# Side-chain changes in an antibody Fv against a putative Se/S carrier protein-like domain

The target was a putative Se/S carrier protein-like domain-containing protein from Clostridia.

Target sequence: MKEKVLTTMVTFETTTQAIAMERECKKNKFTGRLIPVPREISASCGLAWKCGEQNEEETASYMKEQDLEYEKIYRILA

Starting Fv, numbered sequentially along each chain: VH: QVQLQESGPGLVKPSQTLSLTCSFSGFSVTDPSFIVGWIRQPSGKGLEWLAHITFKDHKEYNPSLKSRLTISKDTSKNQVSLKITSVTAADTAVYFCAHLGPERLAYEYWGQGTLVTVSS VL: DIQMTQSTSSLSASVGDRVTITCRASQSISGYLNWYQQKPGKAVKLLIYYGSNLQSGVPSRFSGSGSGTDYTLTISSLQQEDFATYFCQQIYGLPFTFGQGTKLEIK

In silico complex, binder last:
């Protein structure tokens, strides 16, 4: 059984935004992966980015720097 | 195990609307990992991605065909549908539905395909 | 749109041969490329994802390599069941695009 940890998660309005996040993060070694958005999150295109160790501020700054569009950044147990 | 199966009309006359249905077993349109796309293959040509739909009902369309395409899902029947309006001979192809795995971004499960011919 | 080109439409080979199939993208796709196998009357099968990762259940004689714009699918020792058509697909961005396919035929 995998223990839940407090994790930064990004949601997107479109799958285009989610794919852009995936490719830019892999290119620049911003750790994380795409996952299906958790059911409890009502918004989103259905995809989310689960960050590695980055916090909300680091994630927001990175996304602004890379001009990546998103819906919302969450800090959740995941 | 996940299985997909296309159903289509076989033959459609020019200017009519082509309607396709994808049925699933082992997987639900309400599953958070649900993303189903439509891909077609004209005879002797490569594959062309048409559209996909997620469990949140988010839809993406190939821009070259967007004005003629409508993708939808039916939760009660556990099905996805694709409509293509104003068909021509250029729409003759084998049509596939396939499940896009969200973590790998790859079409991991495909139907066997259904041939649709547009002819007078 | 990103165009995917498989310059060889048909390739003849014998059982036991080492076969390579190439795919070129119209721009760098940074390894965001999948390979598929298509046989008549059967569902399309994913072989390789993200350029080089072998899909579960796919024999180890299949491998993928490449970077930037140039990608290769290799079958190290061709088996009877490997005669099929092979397609590449970019996953760098929408719309997803595929190569025209390379048909591998028995010699």
């Amino acid at each position: 059984m995998k223990e839940k940890v407090l994790t930064t998660m990004v949601t997107f309005e479109t799958t285009t935004q989610a794919i852009a996040m995936e490719r830019e993060c892999k290119k620049n070694k911003f750790t994380g992966r795409l996952i299906p958005v958790p059911r409890e999150i009502s918004a989103s295109c259905g995809l989310a980015w689960k960050c590695g160790e980055q916090n909300e501020e680091e994630t927001a700054s990175y996304m602004k720097e890379q001009d990546l569009e998103y819906e919302k950044i969450y800090r959740i147990l995941a | 195990q996940v299985q997909l199966q296309e159903s289509g009309p076989g033959l459609v006359k020019p200017s009519q609307t082509l309607s396709l249905t994808c049925s699933f077993s082992g997987f639900s349109v309400t599953d958070p990992s649900f993303i189903v796309g439509w891909i077609r293959q004209p005879s002797g040509k490569g594959l062309e991605w048409l559209a996909h739909i997620t469990f949140k009902d988010h839809k993406e369309y190939n821009p070259s065909l967007k004005s003629r395409l409508t993708i939808s899902k039916d939760t009660s029947k556990n099905q996805v549908s694709l409509k293509i309006t104003s068909v021509t001979a250029a729409d003759t192809a084998v049509y596939f539905c396939a499940h896009l795995g969200p973590e790998r971004l790859a079409y991991e499960y495909w139907g066997q395909g259904t041939l649709v011919t547009v002819s007078s | 749109d990103i165009q995917m080109t498989q310059s060889t439409s048909s390739l003849s080979a014998s059982v036991g041969d080492r076969v390579t199939i190439t795919c070129r993208a119209s721009q760098s796709i940074s390894g965001y490329l999948n390979w598929y196998q298509q046989k008549p009357g059967k569902a399309v099968k994913l072989l390789i994802y993200y350029g080089s990762n072998l899909q579960s259940g796919v024999p180890s004689r299949f491998s993928g390599s490449g970077s930037g714009t140039d990608y290769t699918l290799t079958i190290s020792s061709l088996q009877q069941e490997d005669f099929a058509t092979y397609f590449c697909q970019q996953i760098y961005g929408l719309p997803f695009t595929f190569g025209q396919g390379t048909k591998l035929e028995i010699k």

Nothing was measured at the bench: all structures and outcomes here are computed predictions.

Trial 1. Heavy-chain H58Y yielded a binder predicted to grip the target less firmly than the parent sequence, meaning the best design so far. In CDR-H2, the histidine had rested against target T14, T15 and C45 and hydrogen-bonded to the T15 backbone. The tyrosine variant could not be placed reliably, but its larger ring may have fitted poorly where a target loop enters a helix. The change was dropped.

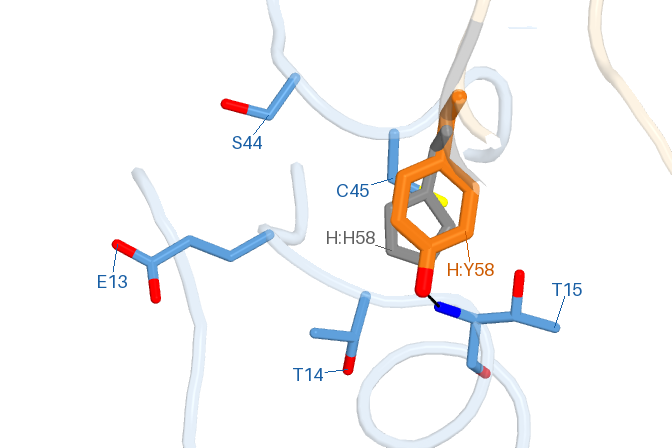
Heavy-chain H58Y near target T14, T15 and C45, with the old side chain in gray, the new one in orange and target residues in blue. Throughout, dashed lines are the polar contacts of just the one model drawn; the description keeps to bonds found in a majority of the models.

Trial 2. With heavy-chain S33N and E103D, the modelled association deteriorated sharply, and neither change was kept. S33 in CDR-H1 had only grazed target P36, while E103 in CDR-H3 had brushed target L34, I35 and P36. Such light contacts did not explain so large a loss, and the variant's position was too uncertain to help. Either change could have been responsible.

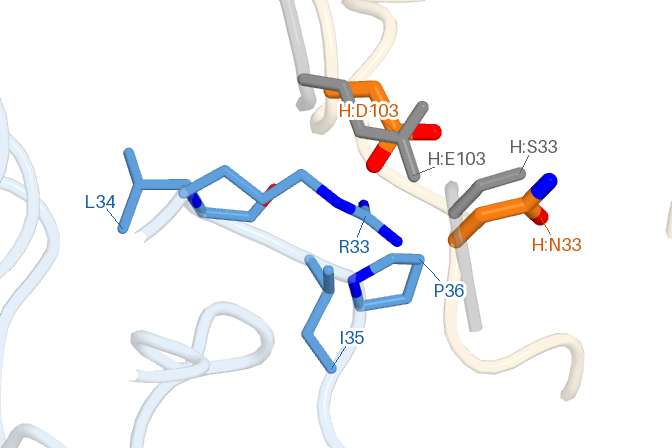
Heavy-chain S33N and E103D beside target R33, L34, I35 and P36.

Trial 3. After heavy-chain H52A and P102L, the binder showed a large loss in predicted affinity, so the parent sequence stood. H52 in CDR-H2 had lain against target T15 and hydrogen-bonded to it, and P102 in CDR-H3 had met target P36. The new contacts were uncertain. An alanine side chain cannot supply that hydrogen bond, a plausible cost, but its effect could not be separated from the leucine's.

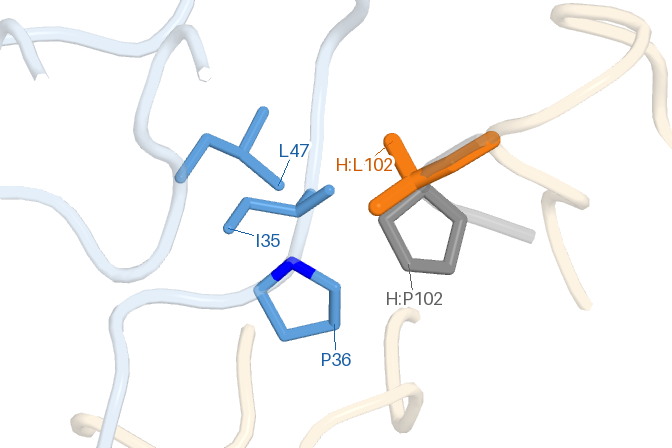
Heavy-chain P102L with target I35, P36 and L47.

Trial 4. The heavy-chain P32Y variant's computed grip was looser than before, and the change was set aside. This CDR-H1 proline had leaned on R39 in a target loop. No dependable arrangement emerged for the tyrosine, whose bulky ring may have been hard to accommodate there.

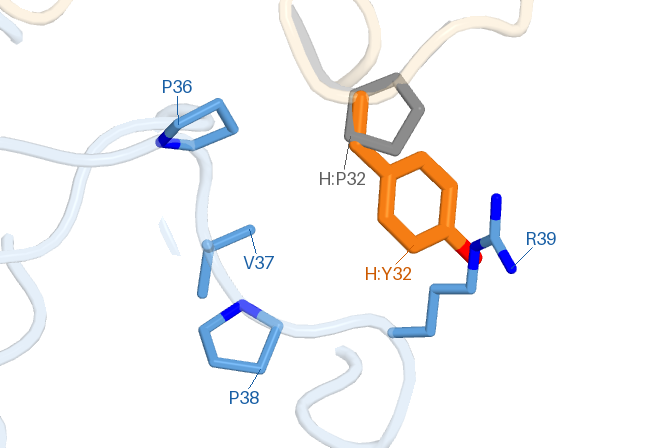
Heavy-chain P32Y alongside target P36 through R39.

Trial 5. Given heavy-chain K56R, the variant was expected to fall short of the parent sequence in binding. The CDR-H2 lysine had run past target C45 and G46 and donated a hydrogen bond to the backbone of target I41. Arginine preserves the charge, but its broad, flat tip may have suited this loop less well, although its placement was unresolved. Lysine stayed.

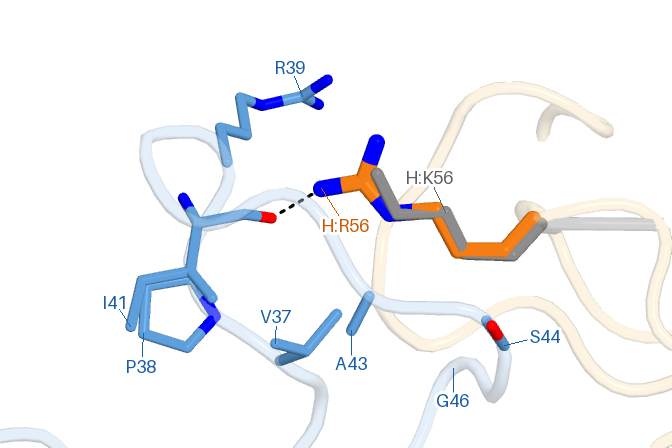
Heavy-chain K56R among target V37, R39, I41 and G46.

Trial 6. Light-chain Y50P produced a binder predicted to hold the target far less firmly, and it was discarded. The CDR-L2 tyrosine had hydrogen-bonded to E22 on the target helix. Proline cannot make that bond and restricts the backbone, so it may also have distorted the binder's loop; the modelled complex was too uncertain to tell.

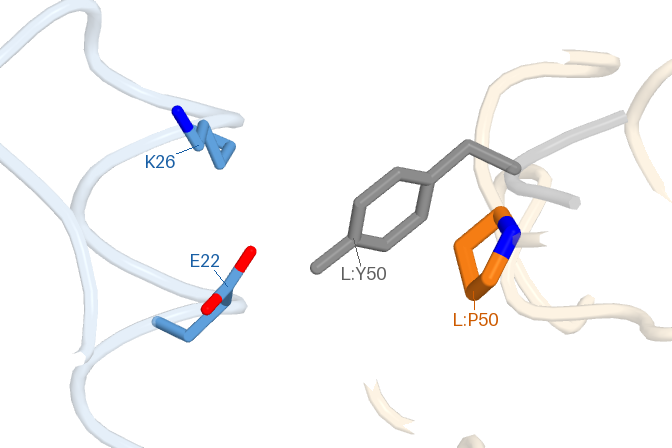
Light-chain Y50P with target E22 and K26.

Trial 7. With heavy-chain I35F and light-chain S30D, the predicted association improved. In CDR-H1, isoleucine had contacted target L47, whereas the larger phenylalanine reached target T15 as well. In CDR-L1, serine had lacked a steady partner, and aspartate now just reached target K27. Heavy-chain F55 meanwhile lost its contact with target V37. Fuller nonpolar packing and a negative charge near a lysine could each have helped, but neither was tested alone. Both changes entered the parent sequence.

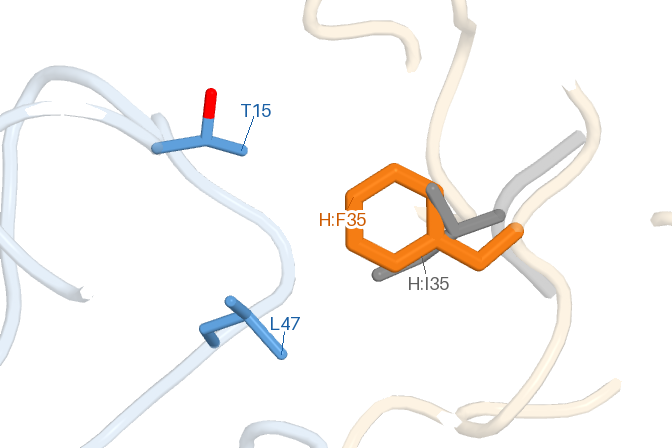
Heavy-chain I35F with target T15 and L47.

Trial 8. After heavy-chain F35Y, computed affinity fell far below that of the new parent sequence. Phenylalanine had touched target T15 and L47, but tyrosine retained only L47. The rings differ by just a hydroxyl, which suggested that this spot lacked either the room or a hydrogen-bonding partner for it. Phenylalanine was retained.

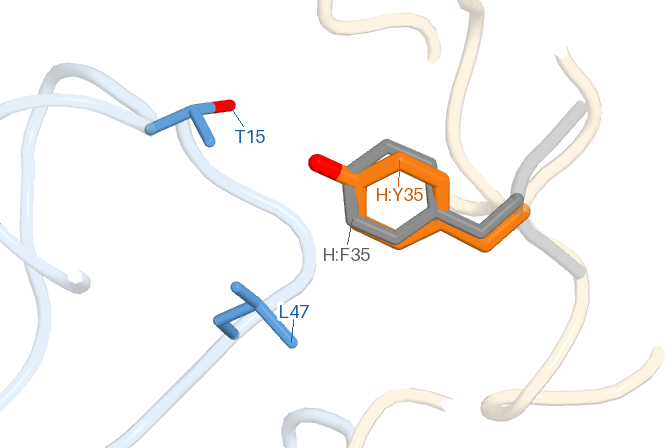
Heavy-chain F35Y with target T15 and L47.

Trial 9. The variant carrying heavy-chain F35N and light-chain Y50R had a much looser predicted grip and was not carried forward. In the parent sequence, F35 had sat against target T15 and L47, while Y50 by then only skimmed target K26. The new contacts could not be established. Asparagine may have left a nonpolar space unfilled, and arginine may have been repelled by the target lysine, but their shares of the loss were unknown.

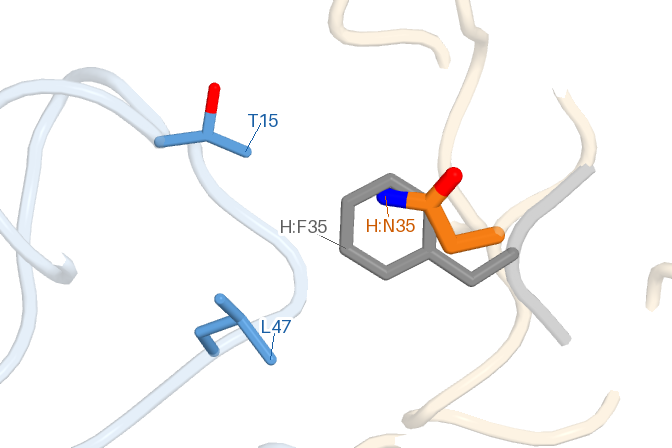
Heavy-chain F35N, overlaid on the earlier design's pose, with target T15 and L47.

Trial 10. Given heavy-chain E103W and light-chain I91P, binding was expected to fall well short of the parent sequence's. E103 had by this stage formed a salt bridge with target R33, and I91 in CDR-L3 had made glancing contact with target I19. The variant had no trustworthy placement. Losing the charge pair, straining CDR-L3 with proline, or both could have accounted for the result, and neither change was kept.

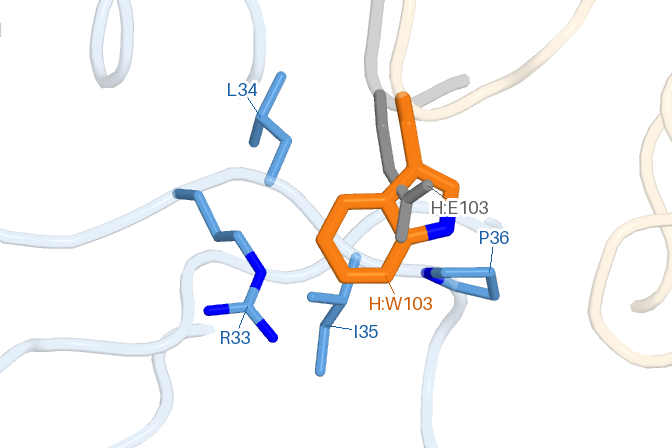
Heavy-chain E103W beside target R33 through P36.

Trial 11. Heavy-chain P102I yielded a binder predicted to grip the target more firmly. Proline had reached only target P36, whereas isoleucine nestled against target L34, I35, P36 and L47. These strand residues form a nonpolar patch, which the branched hydrocarbon side chain probably covered more fully. The change joined the parent sequence. The similar leucine in trial 3 had come paired with heavy-chain H52A, so that loss had said little about this position alone.

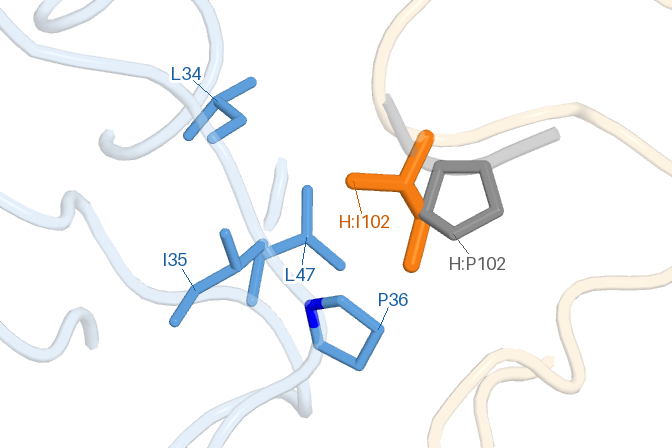
Heavy-chain P102I with target L34, I35, P36 and L47.

Trial 12. With heavy-chain L105N, the modelled association weakened greatly. The CDR-H3 leucine had lain against E22 on the target helix and L34 on a target strand. Asparagine traded that packing for a hydrogen bond to E22, which also gained a bond from light-chain Y50 and lost one from light-chain Y32. The new polar contacts apparently could not repay the loss of nonpolar coverage, and leucine stayed.

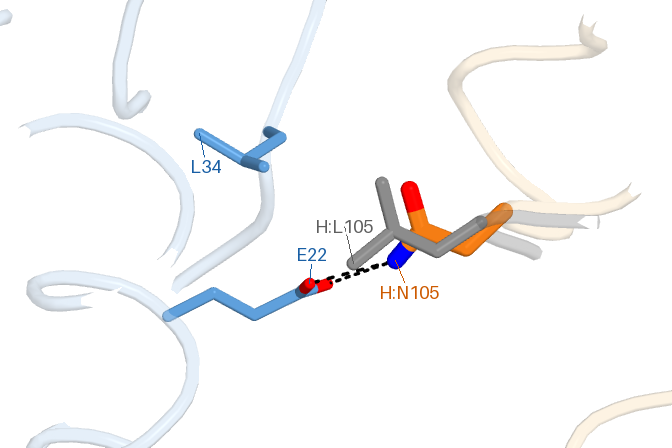
Heavy-chain L105N with target E22 and L34.

Trial 13. After light-chain L94N, the binder showed a gain in predicted affinity, and the change was carried forward. The CDR-L3 leucine had hardly met target T15 and T16, while the asparagine hydrogen-bonded to T16 through its own backbone. Elsewhere, heavy-chain K56 gained a hydrogen bond to the target R39 backbone, heavy-chain L105 reached target I19, and light-chain D30 settled against target R23. Heavy-chain K56 also lost its packing with target C45, as did heavy-chain H58 with target T14 and T15. The benefit may therefore have been indirect, arising from a resettling of the interface.

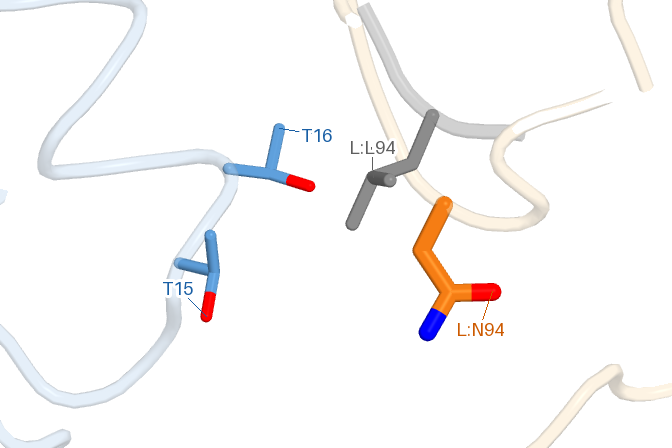
Light-chain L94N with target T15 and T16.

Trial 14. The heavy-chain P32N variant's computed grip was about as tight as before. Proline's contact with target R39 gave way to contact with target P36 and a hydrogen bond to the target V37 backbone, apparently an even exchange. Read beside trial 4, this suggested that the position tolerated a compact replacement better than a large ring. The parent sequence kept proline.

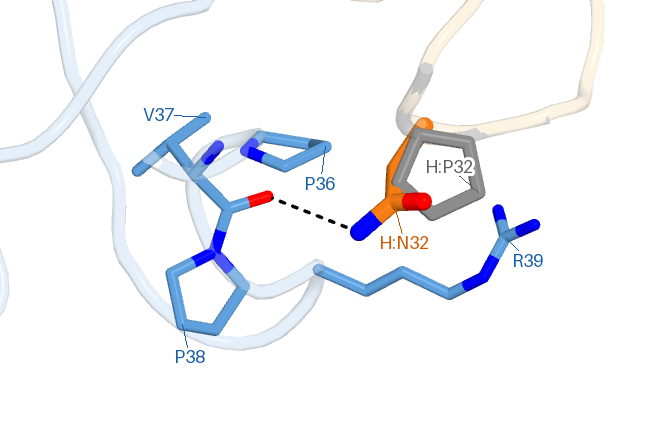
Heavy-chain P32N alongside target P36 through R39.

Trial 15. Given light-chain D30Q, the variant was expected to bind less well than the parent sequence. Aspartate had by now formed salt bridges with R23 and K27 on the target helix, besides resting against R23. Neutral glutamine preserved the packing but not the salt bridges, which pointed to negative charge as the useful feature. Aspartate remained.

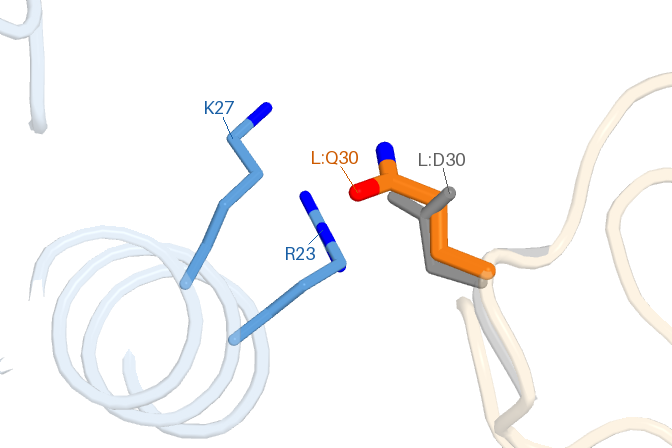
Light-chain D30Q with target R23 and K27.

Trial 16. Heavy-chain H58Q and L105M together gave a binder predicted to grip far less firmly, and both were dropped. Histidine had contacted target C45; glutamine kept that contact, added target T14, and hydrogen-bonded to the backbone and side chain of target T15. Methionine kept leucine's contact with target I19 but lost target L34. Packing also appeared between heavy-chain F35 and target T15, heavy-chain K56 and target C45, and light-chain Y32 and target E22. However, hydrogen bonds vanished between heavy-chain K56 and the target R39 backbone, heavy-chain E60 and target T15, and the light-chain N94 backbone and target T16. The losses may have outweighed the gains, but neither change could be blamed individually.

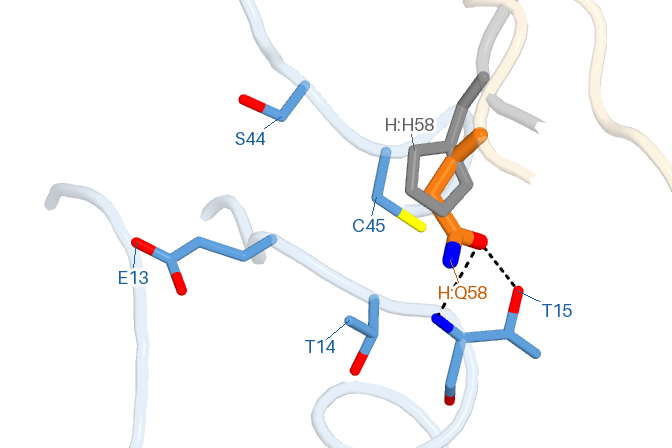
Heavy-chain H58Q near target T14, T15 and C45.

Trial 17. With light-chain Y92K, the predicted association deteriorated. The CDR-L3 tyrosine had lain against target R23, a pairing that suits an aromatic ring. Lysine instead brought a positive charge close to that arginine, and light-chain F96 lost contact with target I19. Repulsion and lost packing probably both contributed, and the change was not kept.

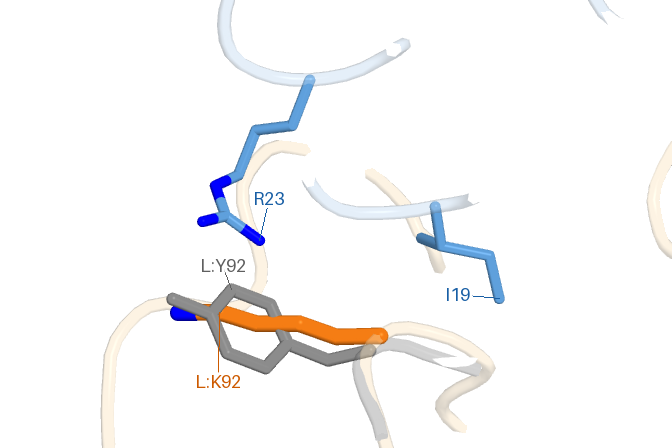
Light-chain Y92K with target I19 and R23.

The best design overall carried heavy-chain I35F and P102I with light-chain S30D and L94N. It was predicted to bind far better than the starting Fv, and its interface was modelled with confidence.

Final sequence: VH: QVQLQESGPGLVKPSQTLSLTCSFSGFSVTDPSFFVGWIRQPSGKGLEWLAHITFKDHKEYNPSLKSRLTISKDTSKNQVSLKITSVTAADTAVYFCAHLGIERLAYEYWGQGTLVTVSS VL: DIQMTQSTSSLSASVGDRVTITCRASQSIDGYLNWYQQKPGKAVKLLIYYGSNLQSGVPSRFSGSGSGTDYTLTISSLQQEDFATYFCQQIYGNPFTFGQGTKLEIK

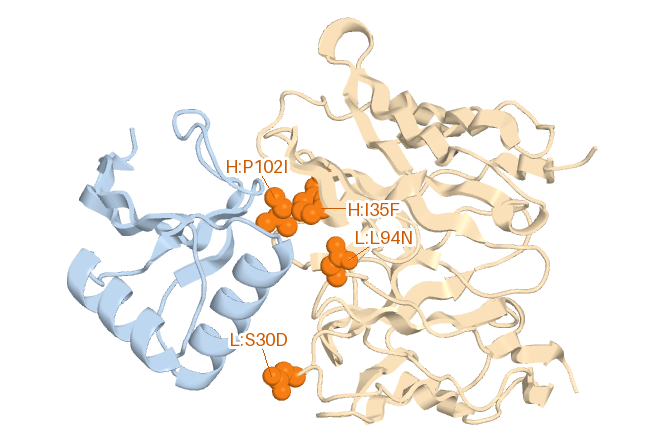
The whole final complex, with the target in pale blue, the binder in pale orange and the side chains that differ from the start as orange spheres.

On the target's nonpolar strand surface, from L34 to P36 together with L47, the predictions favored hydrophobic side chains: phenylalanine at heavy-chain 35, isoleucine at heavy-chain 102, and leucine at heavy-chain 105, which also reached target I19. Along the basic part of the target helix, they favored a negative charge at light-chain 30 facing target R23 and K27, and tyrosines at light-chain 92 and 50 against target R23 and K26, respectively. Light-chain Y32 and F96 also lined this helix, although neither was varied.

Around target T15, T16 and the loop from V37 to G46, the favored design relied largely on polar residues. These included histidine at heavy-chain 58, lysine at heavy-chain 56 and asparagine at light-chain 94. Heavy-chain T30, H52, T54 and E60 supplied further hydrogen bonds but were never tested individually.

The predictions argued against polar replacements at heavy-chain 35 and 105, tyrosine at heavy-chain 32 or 58, proline at light-chain 50, and positive charge beside target R23. Even the conservative-looking heavy-chain F35Y and K56R lowered predicted affinity, suggesting that exact fit mattered as well as chemical class.